# Side-chain changes in a minibinder against an acyl-CoA thioesterase

The target was an acyl-CoA thioesterase from Pseudomonadota.

Target sequence: MQMLENKIIQRVEWGDCDAADIVFYPQYFRWFDRATAALFESVGLPVRKLSETYGVLGIPLVDASASFRSPSTYGDDLEITTHIQEWRSKTFVLSHRMMNGDRLAVEGTEIRVWAEKHPTEPGRIRAKRIPDELKALIPAKT

Starting minibinder sequence: SKEERFNKLFKKLVEKYKKEGLSDEEAMLKLAESWLGDSEGRKAIVKLAQKELPEKEQVEFLIKLNKAVREFAEEKAKQ

Structure prediction before any mutation:
């Protein structure tokens, strides 16, 4: 089964850069979040639709990590590709790769949970099983 | 009815690719390639579903479309 991969283009703007004229590293994490949202939007499931359709709070982050392979600067266009690396029972792993032209700029990983509002404990969340149809809609690479 | 709207939209998608001089089978393959392997093609299909269907029917249509194109692609791979 072919893995589903999504691609967005992120232009590096003046406000994304620090005093050394390279991307201020927290911006990459904002872009991971955008890329994850774009993957789901690409199959018709923006966050609001997830809550309306499945009763979840969205896809809260459990873990995020990045490897910064080369810097990027104002005016660069980053091609960000995203796919589901692994579906688990109640969590899933995303992989991100950012290319600056032919140069690898950043690799990232996010772990997110399929979670609902806790049915009896205000302010708490509860993980729930990911629907098989969602796993089929966005196939992982095993 | 919902079924009529789904059938109409599916036919509209297939016909989009037939206007390029393709047979029904070739058009269906192009639709499958757009959905499965082309981020921009997938986004265009989603935008059309958002335009043509009531909001609460959109996800159901896309799941059915995904199933149909994957089954078609798997059947073609056996041949």
């Amino acid at each position: 089964m072919q893995m589903l991969e999504n691609k967005i283009i992120q232009r590096v703007e003046w406000g994304d850069c620090d005093a050394a004229d390279i991307v201020f590293y927290p911006q990459y994490f904002r872009w991971f979040d955008r890329a994850t949202a774009a993957l789901f939007e690409s199959v018709g499931l923006p966050v609001r639709k997830l809550s309306e359709t499945y009763g979840v709070l969205g896809i809260p982050l459990v873990d995020a990590s990045a490897s910064f392979r080369s810097p990027s600067t104002y005016g660069d266009d980053l091609e960000i590709t995203t796919h589901i690396q692994e579906w688990r029972s109640k969590t899933f792993v995303l992989s991100h790769r950012m290319m600056n032209g032919d140069r690898l700029a950043v690799e990232g990983t996010e772990i997110r949970v399929w979670a609902e509002k806790h049915p009896t404990e205000p302010g708490r969340i509860r993980a729930k099983r990911i629907p098989d149809e969602l796993k089929a809609l966005i196939p992982a690479k095993t | 009815s919902k079924e009529e709207r789904f059938n109409k939209l599916f036919k509209k998608l297939v016909e989009k690719y037939k206007k390029e001089g393709l047979s029904d089978e070739e058009a269906m393959l192009k639709l499958a390639e757009s959905w499965l392997g082309d981020s921009e093609g997938r986004k265009a299909i989603v935008k059309l579903a958002q335009k043509e269907l009531p909001e609460k029917e959109q996800v159901e249509f896309l799941i059915k479309l995904n199933k149909a194109v994957r089954e078609f692609a798997e059947e073609k791979a056996k041949q």

All structures were computed, and every verdict on binding is a prediction drawn from those models rather than a measurement.

## Q58L

The first variant replaced Gln58, in the binder's fourth helix, with leucine. The glutamine had only grazed the target's Lys49.

The change was predicted to be neutral, and the starting design remained the running best. Leucine brushed the target's Gly44 instead, while nearby contacts shifted. Neither side chain engaged the target firmly, which probably explains why the added hydrophobicity earned nothing.

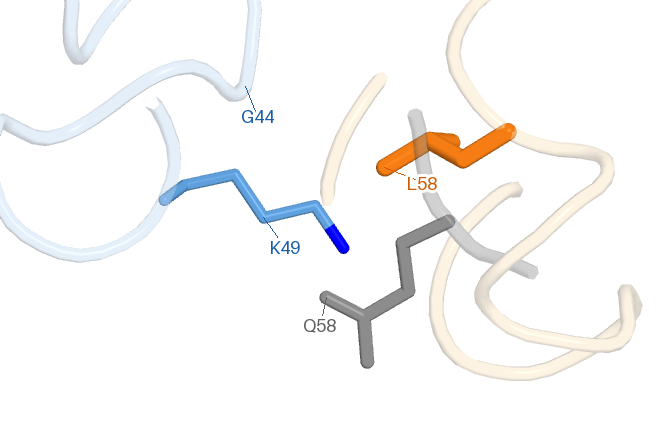
Q58L near the target's Gly44 and Lys49, with the old side chain in gray, the new one in orange and target residues in blue. In every panel, a dashed line is a polar contact in that particular model; the discussion ignores those that don't recur across predictions.

## L36F

Leu36, in the binder's second helix, made only glancing contact with the target's Gln2. This variant put phenylalanine there.

It ranked far higher and became the running best. Phe36 packed against the target's Gln2, Leu4 and Pro139, and its backbone formed a hydrogen bond with that of the target's Glu5. The neighboring Trp35 also gained packing on the target's Leu4 and Leu137, although a few contacts around the target's Gly44, Leu45 and Lys49 were lost. The broad, nonpolar ring probably bridged the target's two terminal segments in a way leucine could not.

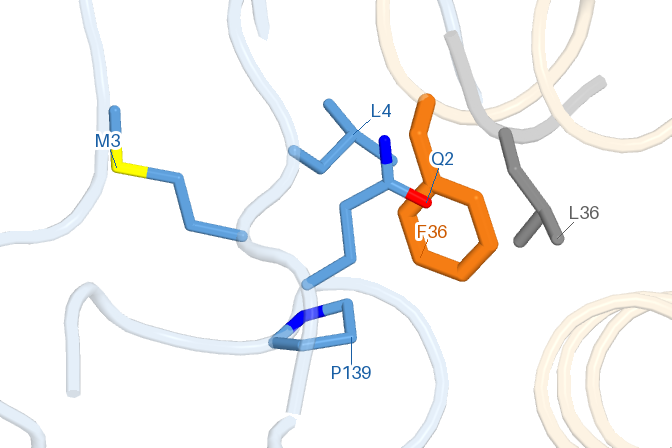
L36F with the target's Gln2, Met3, Leu4 and Pro139.

## N7K

Asn7, in the binder's first helix, had no lasting contact with the target. It was changed to lysine.

The ranking stayed about level, so the change was not kept. Lysine found no partner either, and its positive charge was presumably too distant from the target to matter.

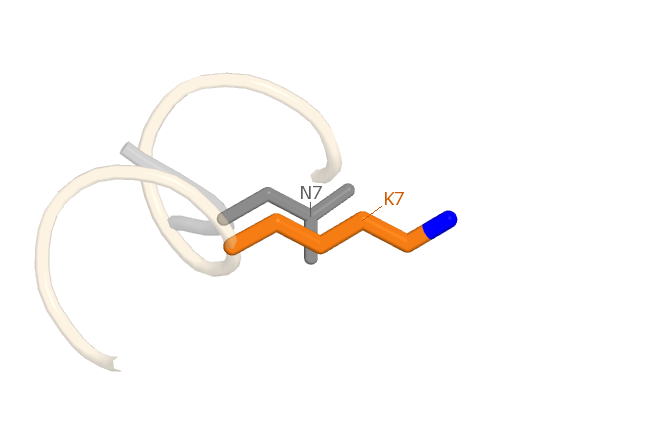
N7K, with no target residue close enough to be drawn.

## F36Y

Tyrosine added a hydroxyl to the binder's Phe36, which packed on the target's Gln2, Leu4 and Pro139 and made a backbone hydrogen bond with Glu5.

This was predicted to be strongly deleterious, and phenylalanine stayed. Tyr36 still touched Gln2 and Pro139 but lost Leu4 and the bond to Glu5. The binder's fourth helix also lost contacts with the target's Lys49, Ala136 and Leu137. A hydroxyl is costly to remove from water unless it finds a partner, and that may have made it a poor fit for this largely nonpolar patch.

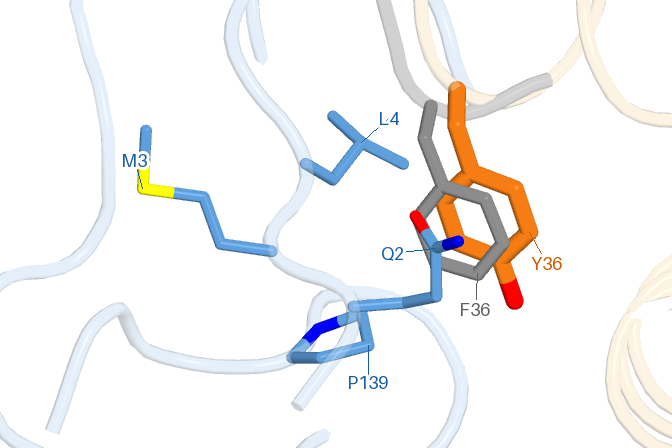
F36Y with the target's Gln2, Met3, Leu4 and Pro139.

## L62R

In the running best, Leu62 of the binder's fourth helix lay against the target's Leu137. This variant substituted arginine.

It ranked far lower and was discarded. No reliable bound arrangement emerged, so the arginine's contacts could not be described. A plausible inference is that a long, charged side chain was hard to accommodate where two leucines had met.

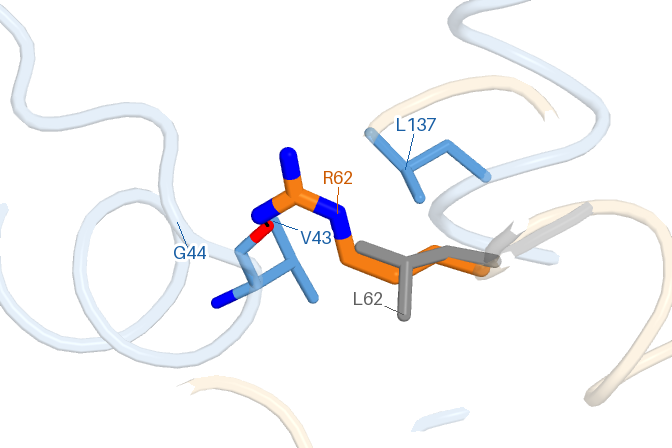
L62R with the target's Val43, Gly44 and Leu137.

## S39I

Ser39, in the binder's third helix, hydrogen-bonded to the target's Asn6 and to the backbone of Lys7, both in a strand. It was replaced with isoleucine.

The prediction was that this would be damaging, and serine was retained. Ile39 packed on the target's Glu5, Asn6 and Lys7 but made neither hydrogen bond. Nearby, the binder's Phe36 lost its contacts with the target's Leu4 and Glu5. The site seemed to suit a small polar group, and a bulkier side chain may have disturbed the close approach to the strand.

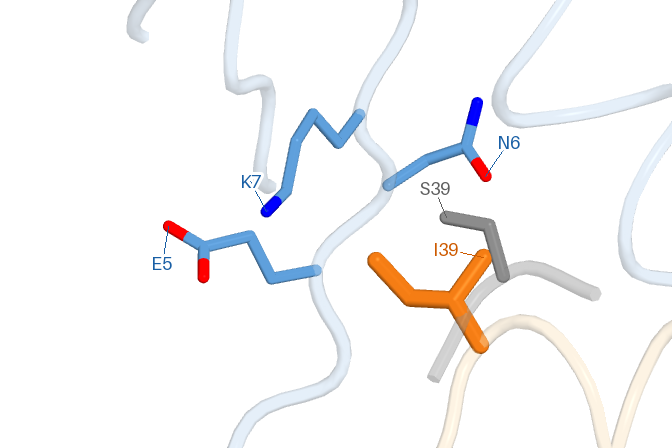
S39I with the target's Glu5, Asn6 and Lys7.

## N66A

Asn66, in the binder's fourth helix, donated a hydrogen bond to the backbone of the target's Ala136. This variant shortened it to alanine.

The change was predicted to be beneficial, and the design carrying both Phe36 and Ala66 became the running best. Ala66 packed on the target's Leu137. The binder's Trp35 gained a hydrogen bond to the Leu137 backbone, and its Arg42 and Val46 gained packing on the target's Val43 and Gly44, respectively. Its Leu62 and Ile63 each gave up a contact.

Alanine favors helices and takes little room, so it may have let the surfaces settle together more closely. Giving up a hydrogen bond can pay when the surrounding residues fit better as a result.

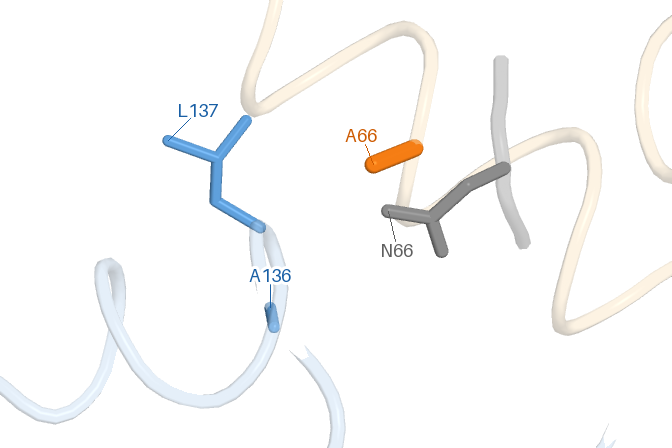
N66A with the target's Ala136 and Leu137.

## W35I

Trp35, in the binder's second helix, now packed on the target's Leu4, Val43 and Leu137 and hydrogen-bonded to the Leu137 backbone. Isoleucine was tried in its place.

The variant fell far below the running best and was dropped. Ile35 kept only a faint touch on Leu4, and the binder's Arg42 and Lys43 lost packing on the target's Val43 and Ser42, respectively. Hydrophobicity alone was apparently insufficient. Isoleucine lacks both the reach of the indole ring, which joined three separate stretches of the target, and its hydrogen-bonding NH.

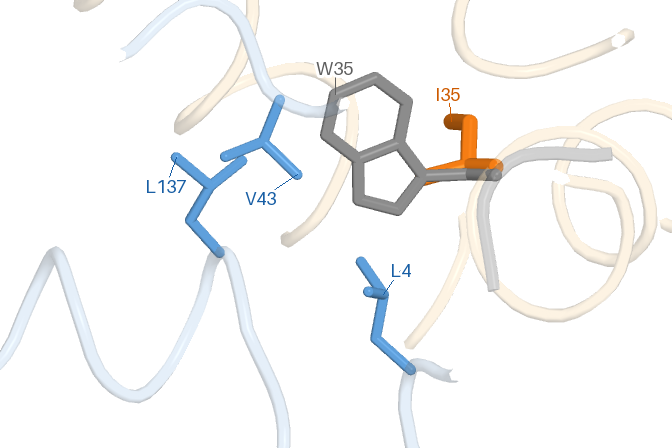
W35I with the target's Leu4, Val43 and Leu137.

## E55P

Glu55, in the binder's fourth helix, formed a salt bridge and a backbone hydrogen bond with the target's Lys49, while lying near the like-charged Glu52. It was changed to proline.

Proline was predicted to be tolerated, but offered no advantage and was not kept. The backbone bond survived, the salt bridge disappeared, and the binder's Ala66 lost its packing on the target's Leu137. Removing the negative charge eliminated an attraction and a repulsion together, and the two may have roughly canceled.

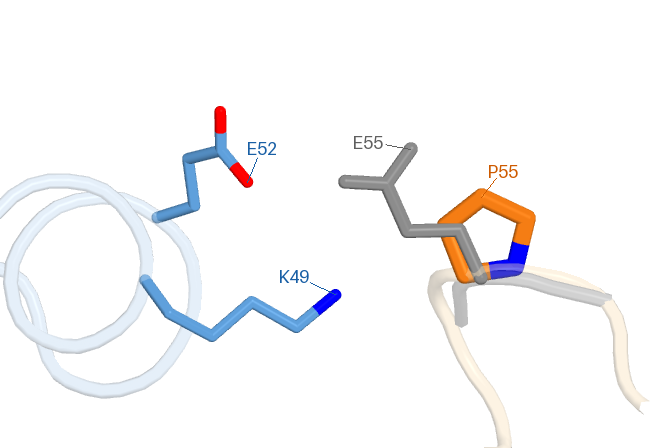
E55P with the target's Lys49 and Glu52.

## E33Q

Glu33, in the binder's second helix, made no consistent contact with the target. Glutamine removed its charge while preserving its general shape.

This variant ranked about even with the running best, which stood. Gln33 did not engage the target either, suggesting that the charge had contributed little to predicted binding.

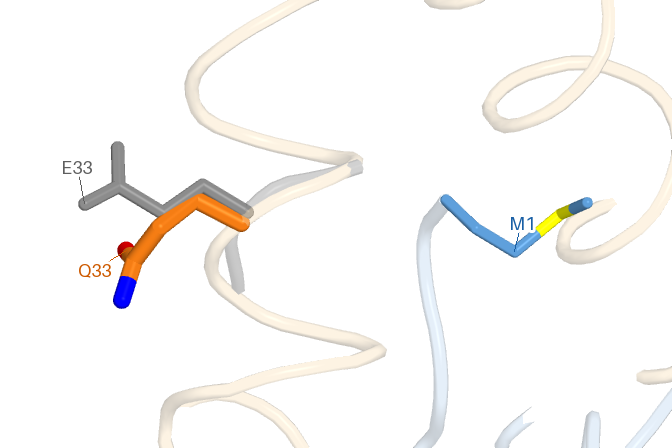
E33Q near the target's Met1.

## E33H

The binder's Glu33, still without a steady partner on the target, was next changed to histidine.

The predicted effect was neutral, and glutamate stayed. The imidazole ring formed no lasting contact. With an acid, an amide and a ring all faring alike, this position appeared to lie outside the working interface.

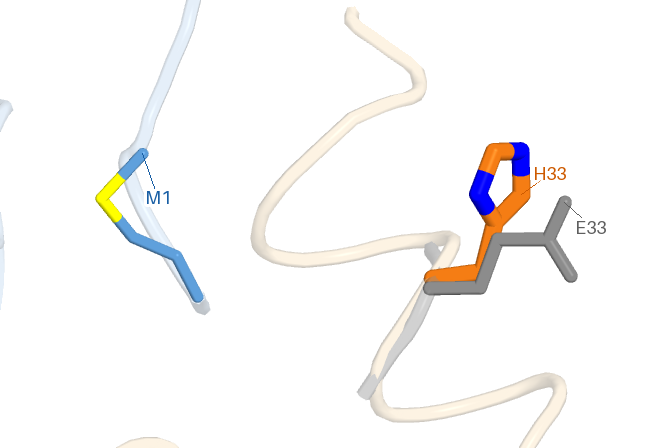
E33H near the target's Met1.

## K67L

Lys67, in the binder's fourth helix, rested against the target's Ala136. This variant replaced it with leucine.

It ranked lower and was set aside. Leu67 packed on the same alanine, so the contacts did not explain the decline. Lysine may suit this spot because its carbon chain can pack while its charged tip stays in water.

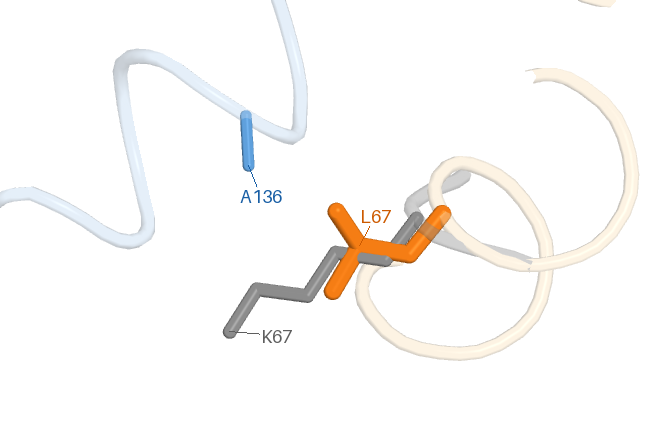
K67L with the target's Ala136.

## S39N

Asparagine was substituted for the binder's Ser39, whose hydroxyl bonded to the target's Asn6 and the backbone of Lys7.

The change was predicted to be deleterious and was not carried forward. Asn39 preserved both hydrogen bonds and added packing on both residues, but the binder's Arg42 and Lys43 lost packing on the target's Val43 and Ser42, respectively. Since isoleucine had also ranked lower, size was the likely common problem: even a side chain that supplied the hydrogen bonds could have nudged the helix out of position.

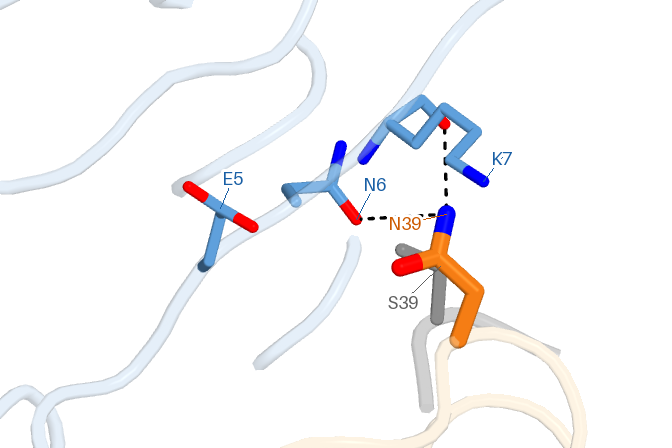
S39N with the target's Glu5, Asn6 and Lys7.

## A32D

Ala32, in the binder's second helix, had no stable contact with the target. Aspartate introduced a negative charge there.

The ranking hardly moved, and alanine was retained. Asp32 found no target partner. The binder's Trp35, Phe36 and Ser39 each lost a contact with the target's N-terminal stretch, while its Glu55 gained packing on the target's Lys49. Why those losses carried no evident cost was unclear.

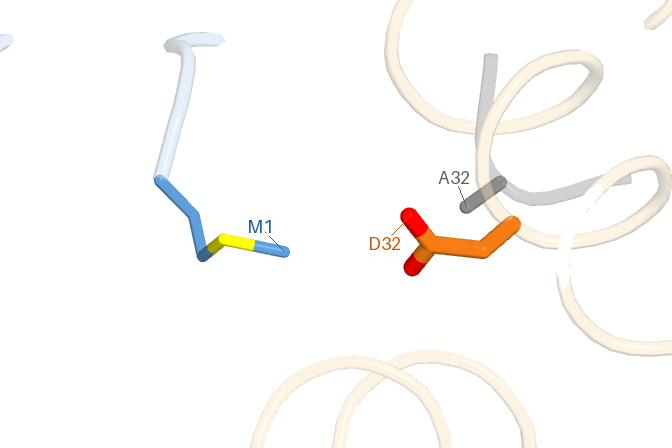
A32D near the target's Met1.

## F36W

In the running best, the binder's Phe36 packed on the target's Leu4 and Pro139 and kept its backbone hydrogen bond with Glu5. This variant enlarged the ring to tryptophan.

The larger ring was predicted to be tolerated, ranking about the same, so Phe36 remained. Trp36 held on to Pro139 and the Glu5 bond, and traded Leu4 for the target's Gln2. The site evidently had room for a bigger aromatic group, which made bulk an unlikely explanation for the earlier tyrosine result.

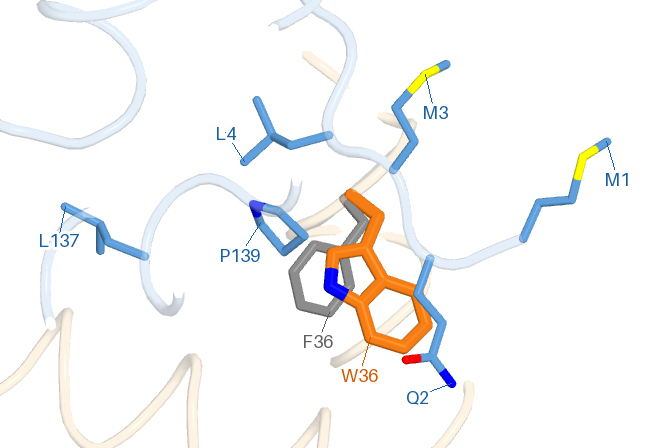
F36W with the target's Gln2, Leu4, Pro139 and neighboring residues.

## R42H

Arg42, in the binder's third helix, packed on the target's Leu4, Ser42 and Val43, and hydrogen-bonded to its Asn6, Ser42 and Glu5 backbone. It was replaced with histidine.

This was predicted to be severely damaging, and arginine stayed. His42 still bonded to Asn6 and Ser42 and packed on Leu4, but no longer reached Val43 or the Glu5 backbone. The binder's Phe36 and Ser39 also lost their hydrogen bonds to the target, despite a few new contacts elsewhere. Arginine's length and multiple hydrogen-bond donors probably supported a network that the shorter ring could only partly reproduce.

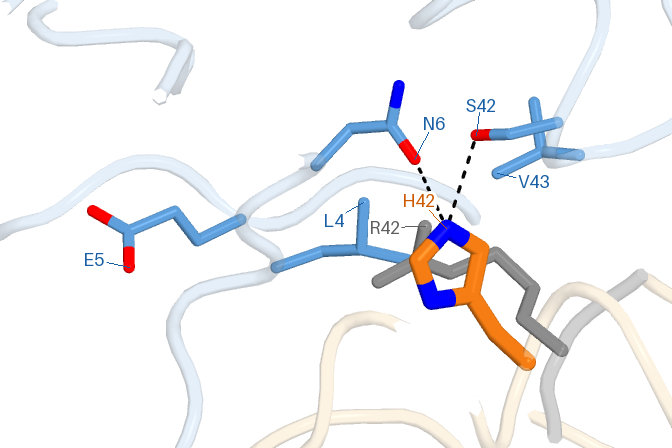
R42H with the target's Leu4, Glu5, Asn6, Ser42 and Val43.

## F36Y alongside Ala66

Tyrosine was tried at binder position 36 again, now with Ala66 present. The phenylalanine it replaced packed on the target's Leu4 and Pro139 and made the backbone bond to Glu5.

The variant ranked lower, though less sharply than before, and was not kept. Tyr36 preserved all those contacts and added the target's Gln2, but the binder's Trp35 lost its hydrogen bond to the target's Leu137 backbone. Tyrosine's lower rank in both settings pointed to the hydroxyl at the ring's tip as the likely liability.

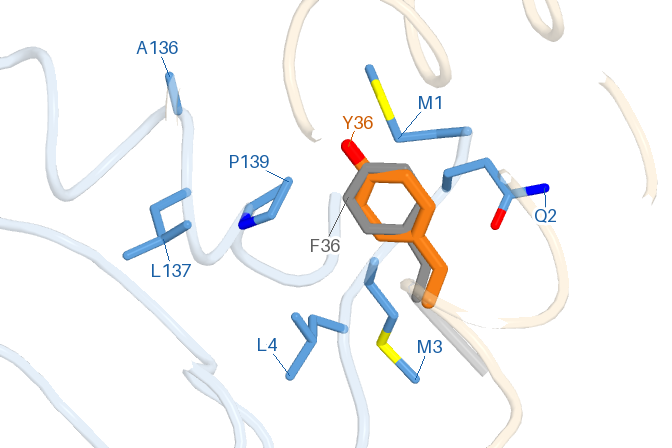
F36Y in the Ala66 design, with the target's Gln2, Leu4, Leu137, Pro139 and neighboring residues.

## The best design

The overall best carried L36F and N66A. It ranked far higher than the starting design, and its interface was predicted with confidence.

Final minibinder sequence: SKEERFNKLFKKLVEKYKKEGLSDEEAMLKLAESWFGDSEGRKAIVKLAQKELPEKEQVEFLIKLAKAVREFAEEKAKQ

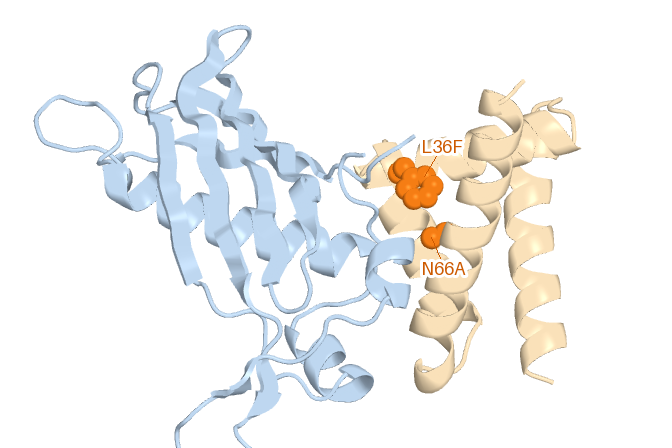
The whole final complex, with the target in pale blue, the binder in pale orange and the side chains that differ from the start as orange spheres.

## What this target wants from a binder

The predictions favor large aromatic side chains on the nonpolar surface formed by the target's Leu4, Val43, Leu137 and Pro139. At binder position 35 that means tryptophan, which both packs and donates a hydrogen bond. At position 36 it means phenylalanine, with tryptophan a comparable alternative.

Against the target's Glu5, Asn6 and Lys7, the models favor polar side chains of particular lengths: a small serine at binder position 39 and a long arginine at 42, which also reaches the target's Ser42 and Val43. Near the target's Ala136 and Leu137, they prefer leucine at binder position 62, alanine at 66 and lysine at 67. The binder's Val46, Val59, Ile63 and Arg70 add packing in the model, but were never varied.

The predictions argue against isoleucine at binder position 35, leucine or tyrosine at 36, larger side chains at 39, histidine at 42, arginine at 62 and leucine at 67. Positions 7, 32, 33, 55 and 58 accepted the changes tried with no predicted gain.